Scientist: The target is a HEPN domain-containing protein from Hyphomicrobiales: MDLVLNQLRCEETALTRSGPSKPSDARHGANRLIIARGFLESAKLQISSAQAGTLGNPIAATVVNAAIAYTDALTATFANKINQNDHAAVIKTLRDALGNRLPKSQETRLTRILGNKDLAQYGGRFMLLSDAESLFEQLKEYAEWVENEMIRR

The starting design is a 69-residue minibinder: SSSSYTEAFARFFALYMRFAYERGYFDLISDEAFADFMAAFMAYASGDDLDFTEDDVEAFFDRYMRRRS

Folding the sequences together gives this model.
Amino acid sequence: MDLVLNQLRCEETALTRSGPSKPSDARHGANRLIIARGFLESAKLQISSAQAGTLGNPIAATVVNAAIAYTDALTATFANKINQNDHAAVIKTLRDALGNRLPKSQETRLTRILGNKDLAQYGGRFMLLSDAESLFEQLKEYAEWVENEMIRR
Amino acid sequence: SSSSYTEAFARFFALYMRFAYERGYFDLISDEAFADFMAAFMAYASGDDLDFTEDDVEAFFDRYMRRRS
Repeated sequence: MDLVLNQLRCEETALTRSGPSKPSDARHGANRLIIARGFLESAKLQISSAQAGTLGNPIAATVVNAAIAYTDALTATFANKINQNDHAAVIKTLRDALGNRLPKSQETRLTRILGNKDLAQYGGRFMLLSDAESLFEQLKEYAEWVENEMIRR
Repeated sequence: SSSSYTEAFARFFALYMRFAYERGYFDLISDEAFADFMAAFMAYASGDDLDFTEDDVEAFFDRYMRRRS
């Protein structure tokens, strides 16, 4: 069985359980990182296949999912915690887990990305493809920083 | 390398998001939606060739969304 498939299966089990965050898997951070990379690659594919008039909403939702998963990878690694339900709680958990290791620029970037979570839920509000592309560029910067932090561990 | 599963994940999710958007399902960021997506992908990817068609994903999406409603 492929290691990636096993890791995804472990994350699927953790996500389908009704419960708070828990330190039940020592490799949970690495598993979340693999999921985050999948979302990032998916956003990239959606952008590359977009046509004139493609709205940005599904791409932006994918970018937000990626940012949450990258953040969960960090908080699982540094504090054995996952919080997936509320972007304010995600940011607080990240601050608590990293303290002074969290650069203000990356916190601001994450806050900006997560601020787009509710855009698709306001009736009739649509994002331009260019707006989603801008968020994706922010995601790439955030992801690079997360990847470097995970290596330094 | 594990890029082949990452690419299959990426392709599957891209189709999933497109079908969700086309059908007016805009609340795509929740623990429940993500857990259901992961279960769906794992069922498709379990032990099999990761060569799925757009029609396969659409049929799955329609069954999944019917179950959610």

Where does it sit?

Colleague: Its first two helices and their connecting loop meet a mostly helical surface, including target Leu5, Phe39, Ser42 and Pro58. These structures and outcomes are model predictions, and experiments might disagree. Each trial is compared with the best design so far.

Scientist: Does M38Y improve or worsen binding?

Colleague: The prediction is far worse. Met38, on the binder's second helix, rests against target Leu8 and Glu12. With tyrosine, no reliable pose emerges, perhaps because a rigid ring cannot fit where a flexible chain does.

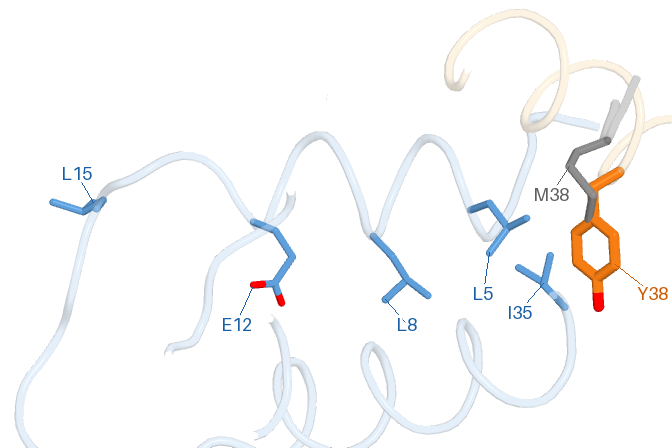
M38Y near target Leu8 and Glu12, with the old side chain gray, the new one orange and target residues blue. Each close-up shows one of several predicted models, with close polar atoms joined by dashes; the text follows the consensus of the predictions, so the two can differ.

Scientist: Does D27Y improve affinity?

Colleague: No, predicted affinity drops sharply. Binder loop residue Asp27 hydrogen-bonds to target Gln121, while the tyrosine variant has no dependable placement. A small polar residue may suit this loop better.

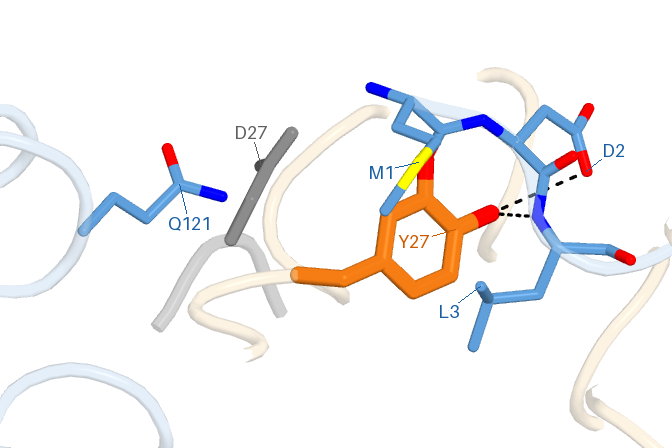
D27Y with target Met1, Asp2, Leu3 and Gln121.

Scientist: Is F26W expected to enhance or reduce affinity?

Colleague: It is expected to reduce it. Phe26, in the same loop, only grazes target Ala120. Tryptophan lies against target Asn57 instead and the binder shifts, suggesting the larger ring is awkward to accommodate.

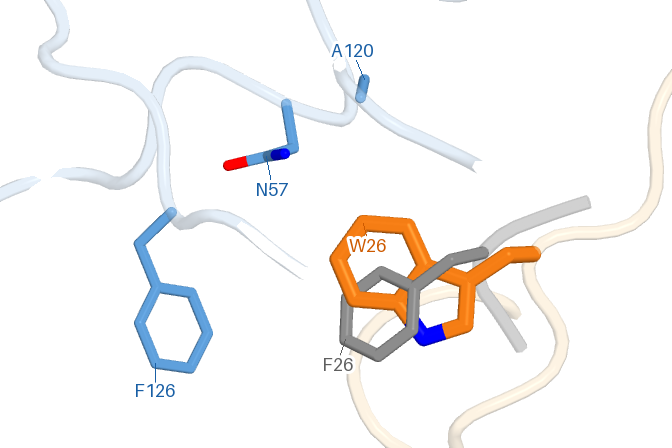
F26W with target Asn57, Ala120 and Phe126.

Scientist: How would you describe the impact of Y5E?

Colleague: Positive, by prediction, so it is carried forward. Tyr5, on the binder's first helix, packs against target Val4 and Leu5, whereas glutamate makes no consistent contact. That doesn't explain the gain, though a negative charge often stabilizes a helix's beginning.

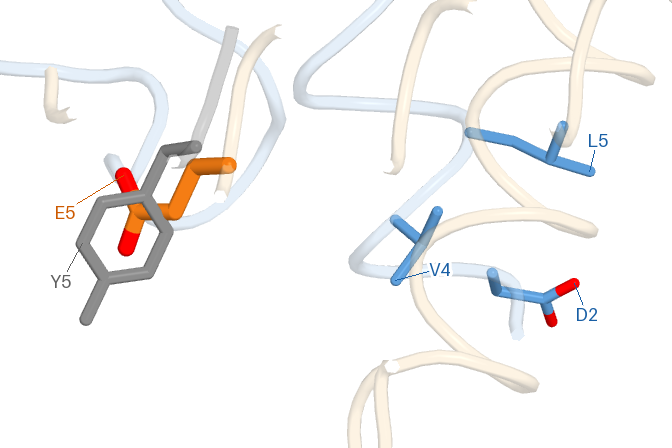
Y5E with target Asp2, Val4 and Leu5.

Scientist: Is binding lower or higher after F9Y/A14L/R68Y?

Colleague: Much lower in the model, with no trustworthy pose. Beforehand, binder Phe9 covers target Gly38 and Phe39, and binder Ala14 touches target Gln46 and makes a backbone hydrogen bond to Ser42. Arg68, on the binder's third helix, has no regular contact. Crowding along the first helix is plausible, but no single change can be blamed.

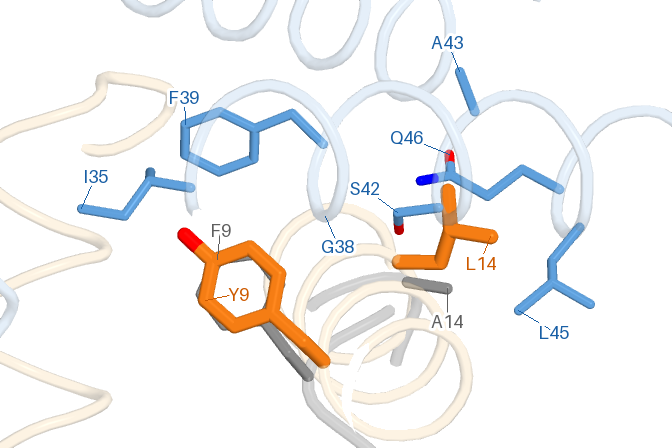
F9Y and A14L, overlaid on the earlier pose, with target Gly38, Phe39, Ser42 and Gln46.

Scientist: What is the net effect of S30T?

Colleague: A large predicted loss, without a credible pose. Binder loop residue Ser30 has no lasting target contact, so the contacts leave this unexplained.

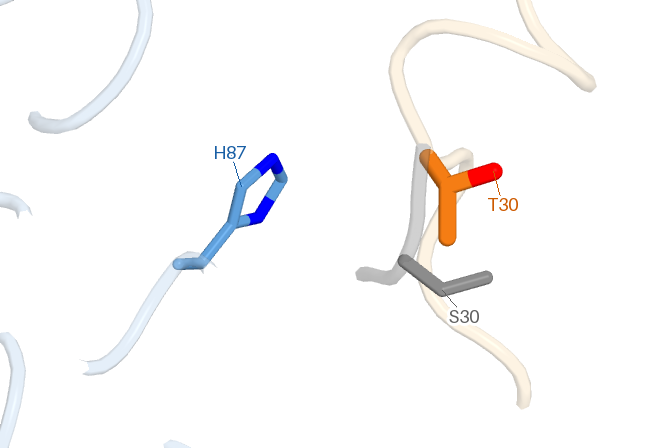
S30T with target His87.

Scientist: Does F52T improve or worsen binding?

Colleague: Neither; the prediction looks neutral, and it isn't kept. Neither residue holds the target from this binder loop position. Elsewhere, binder Thr6 gains contact with target Glu41 and binder Met42 with target Met1, while binder Glu32 approaches the like-charged target Glu12. These effects may offset each other.

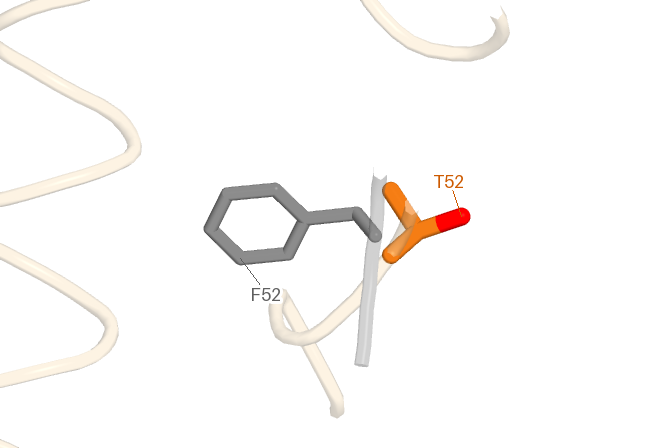
F52T, with no target residue close enough to draw.

Scientist: Can you tell me whether F9N/A14H/L28W improves affinity?

Colleague: No, computed affinity falls steeply, and the pose is uncertain. This removes the binder's Phe9 ring from target Gly38 and Phe39, enlarges binder Ala14 beside target Ser42, and replaces binder Leu28, whose backbone hydrogen-bonds to target Asn65. Any of these could be responsible.

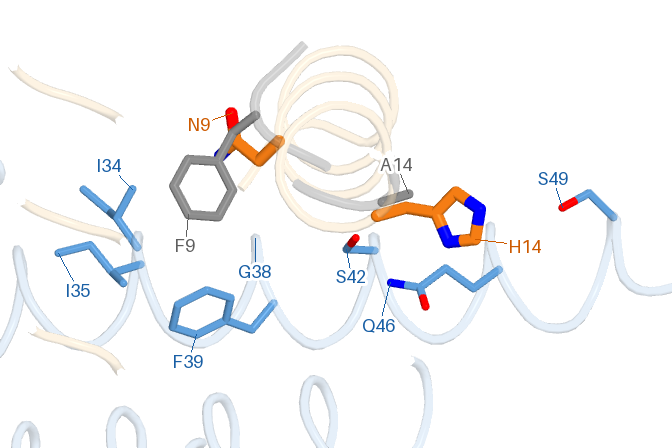
F9N and A14H, overlaid on the earlier pose, with target Gly38, Phe39, Ser42 and Gln46.

Scientist: Should M38F enhance or reduce affinity?

Colleague: It is expected to reduce it greatly. Binder Met38 leans on target Leu8, and phenylalanine, like tyrosine, yields no reliable pose. That points to the ring's shape rather than tyrosine's hydroxyl.

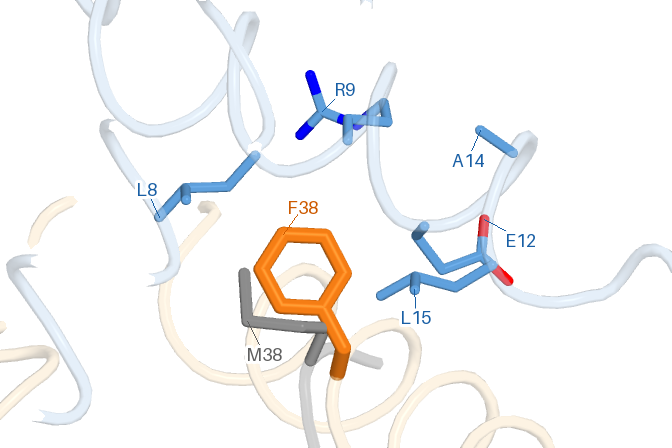
M38F with target Leu8, Glu12 and Leu15.

Scientist: What impact does F26W have now that the binder carries Glu5?

Colleague: Strongly negative, by prediction. Binder Phe26 now lies against target Tyr122 and Gly123, and the tryptophan variant cannot be placed with confidence. Extra bulk again seems unwelcome.

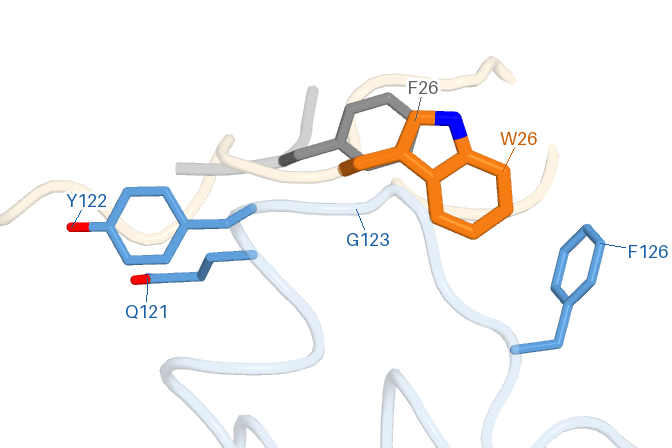
F26W with target Gln121, Tyr122, Gly123 and Phe126.

Scientist: Is binding lower or higher after F9W?

Colleague: Far lower in the model. Tryptophan keeps binder Phe9's contacts with target Gly38 and Phe39 and adds Met1, Val4 and Ile35. However, binder Phe13, Phe26 and Ile29 lose contact with target Ser42, Gly123 and Gln121, respectively. The larger ring may gain locally while spoiling the wider fit.

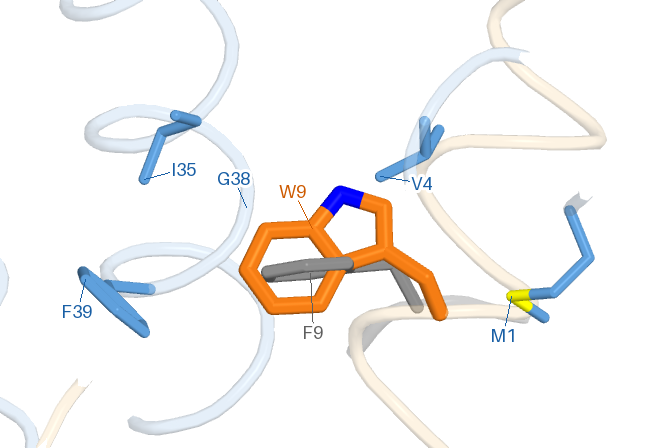
F9W with target Met1, Val4, Ile35, Gly38 and Phe39.

Scientist: What is the net effect of F26Q?

Colleague: A large predicted gain, making this the best design so far. The ring's packing against target Tyr122 and Gly123 gives way to a backbone hydrogen bond with target Gln121, though binder Ile29 stops packing against that residue. A flexible polar side chain may let the loop settle better.

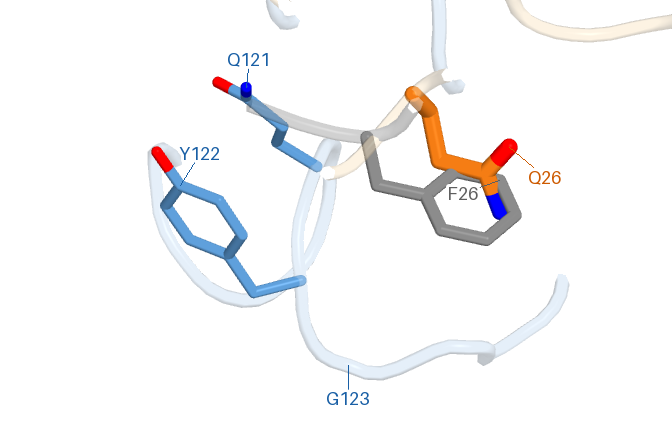
F26Q with target Gln121, Tyr122 and Gly123.

Scientist: With Gln26 in the binder, does S30T improve or worsen binding?

Colleague: It is predicted to worsen it. Neither serine nor threonine consistently touches the target, so any cause may lie in the loop's own shape.

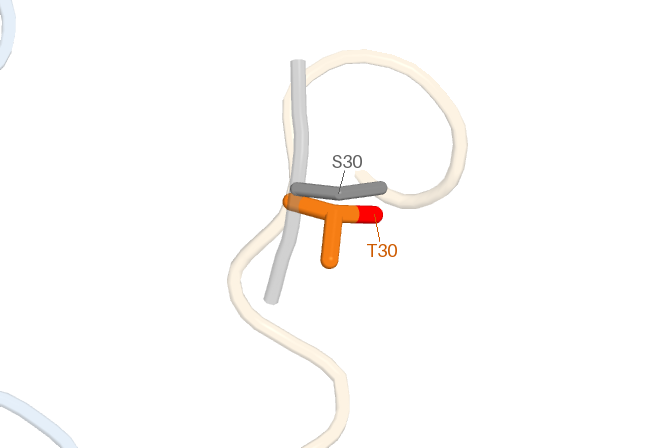
S30T, with no target residue close enough to draw.

Scientist: Does F13N/I29M/S30T improve affinity?

Colleague: Yes, predicted affinity improves, and all three changes are kept. Binder Asn13 retains phenylalanine's contacts with target Phe39 and Ser42, loses Thr62, and adds a hydrogen bond to Ser42. Binder Met29 trades isoleucine's backbone hydrogen bond to target Gln121 for one to Asn65, and packs against Pro58 and Ala61. Binder Thr30 just brushes target Asn65 and Gln121.

The pose moves too. Binder Tyr21 gains target Leu55 and a hydrogen bond to Asn57, binder Met17 switches from target Pro58 to Ala61, and binder Glu5 and Ala10 lose hydrogen bonds. Credit belongs to the combination, especially as S30T alone fares poorly.

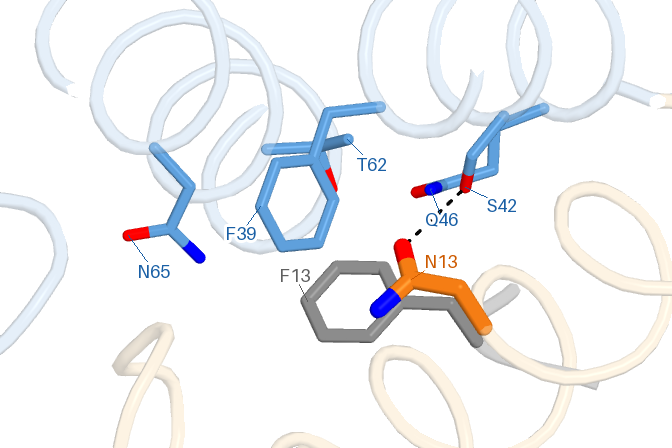
F13N with target Phe39, Ser42, Thr62 and Asn65.

Scientist: Is F52H expected to enhance or reduce affinity?

Colleague: Neither is expected, so it isn't kept. Binder Phe52 now touches target Met1, which histidine doesn't. Binder Phe34 also loses target Phe39, and binder Asp31 its backbone hydrogen bond to target Asn65, apparently at little cost.

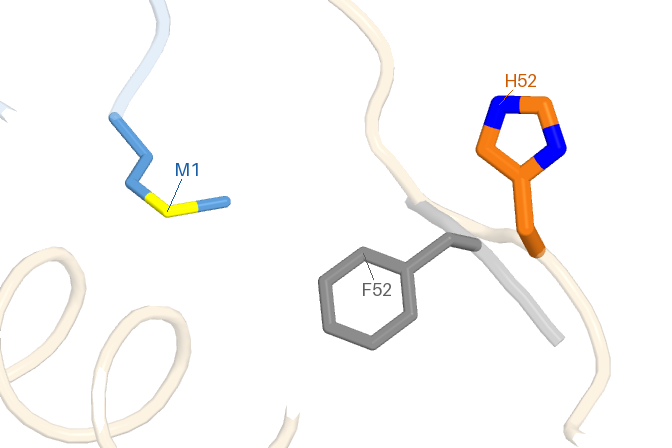
F52H with target Met1.

Scientist: How would you describe the impact of F12Y?

Colleague: Negligible, by prediction, so Phe12 stays on the binder's first helix. Tyrosine gives up its contact with target Met1, and the same Asp31 bond disappears. Packing against the target's probably mobile terminus may matter little.

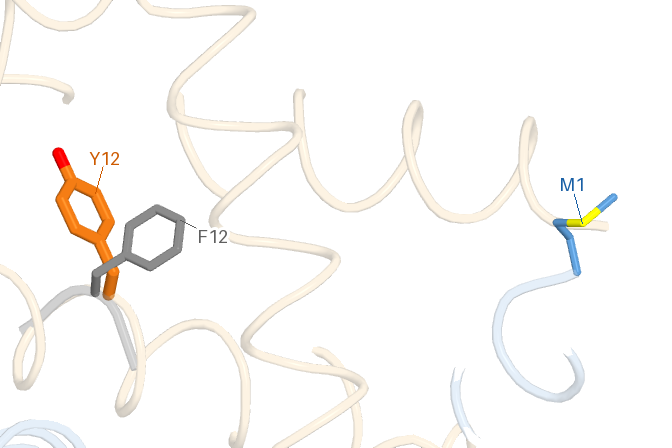
F12Y with target Met1.

Scientist: Is binding lower or higher after A39I?

Colleague: Essentially the same in the model, and it isn't carried forward. On the binder's second helix, isoleucine reaches target Leu5 and Arg9, where alanine has no steady contact. Binder Met29 gains a backbone hydrogen bond to target Gln121 while Asp31's bond goes again, possibly an even trade.

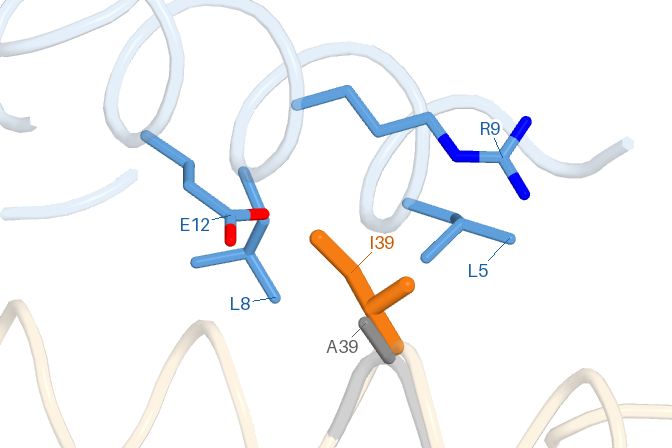
A39I with target Leu5, Leu8, Arg9 and Glu12.

Scientist: Which design is best overall?

Colleague: The one carrying Y5E/F13N/F26Q/I29M/S30T, with a confidently modelled interface and far better predicted binding than the start: SSSSETEAFARFNALYMRFAYERGYQDLMTDEAFADFMAAFMAYASGDDLDFTEDDVEAFFDRYMRRRS

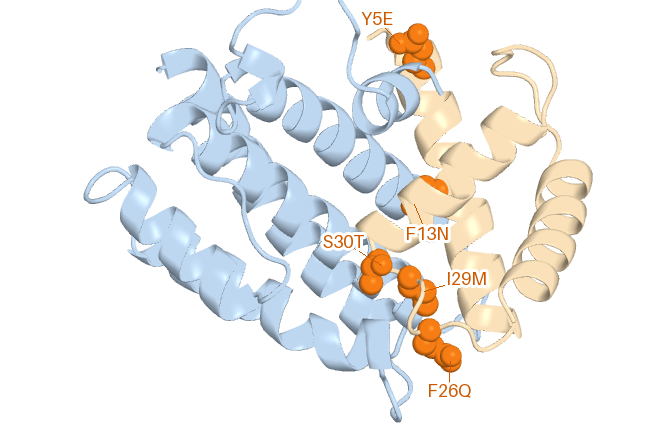
The final complex, with the target pale blue, the binder pale orange and side chains that differ from the start as orange spheres.

Scientist: What does this target want from a binder?

Colleague: The predictions favor a close-fitting first helix, with phenylalanine at binder position 9 over target Gly38 and Phe39, and small alanines at 10 and 14 beside target Ser42. Asn13 hydrogen-bonds to that serine, though it is tested only together with Met29 and Thr30. Binder Met17, Tyr21 and Met29 cover the target patch formed by Leu55, Asn57, Pro58 and Ala61.

They also favor glutamate at binder position 5, polar Gln26 and Asp27 near target Gln121, and flexible methionine at 38. Binder Asp31 contributes a salt bridge to target Arg32, while binder positions 12, 39 and 52 tolerate the changes tried.

They disfavor tryptophan at binder positions 9 and 26, tyrosine at 27, aromatic rings at 38, and S30T alone. Here, a larger side chain or added contact does not by itself mean better predicted binding.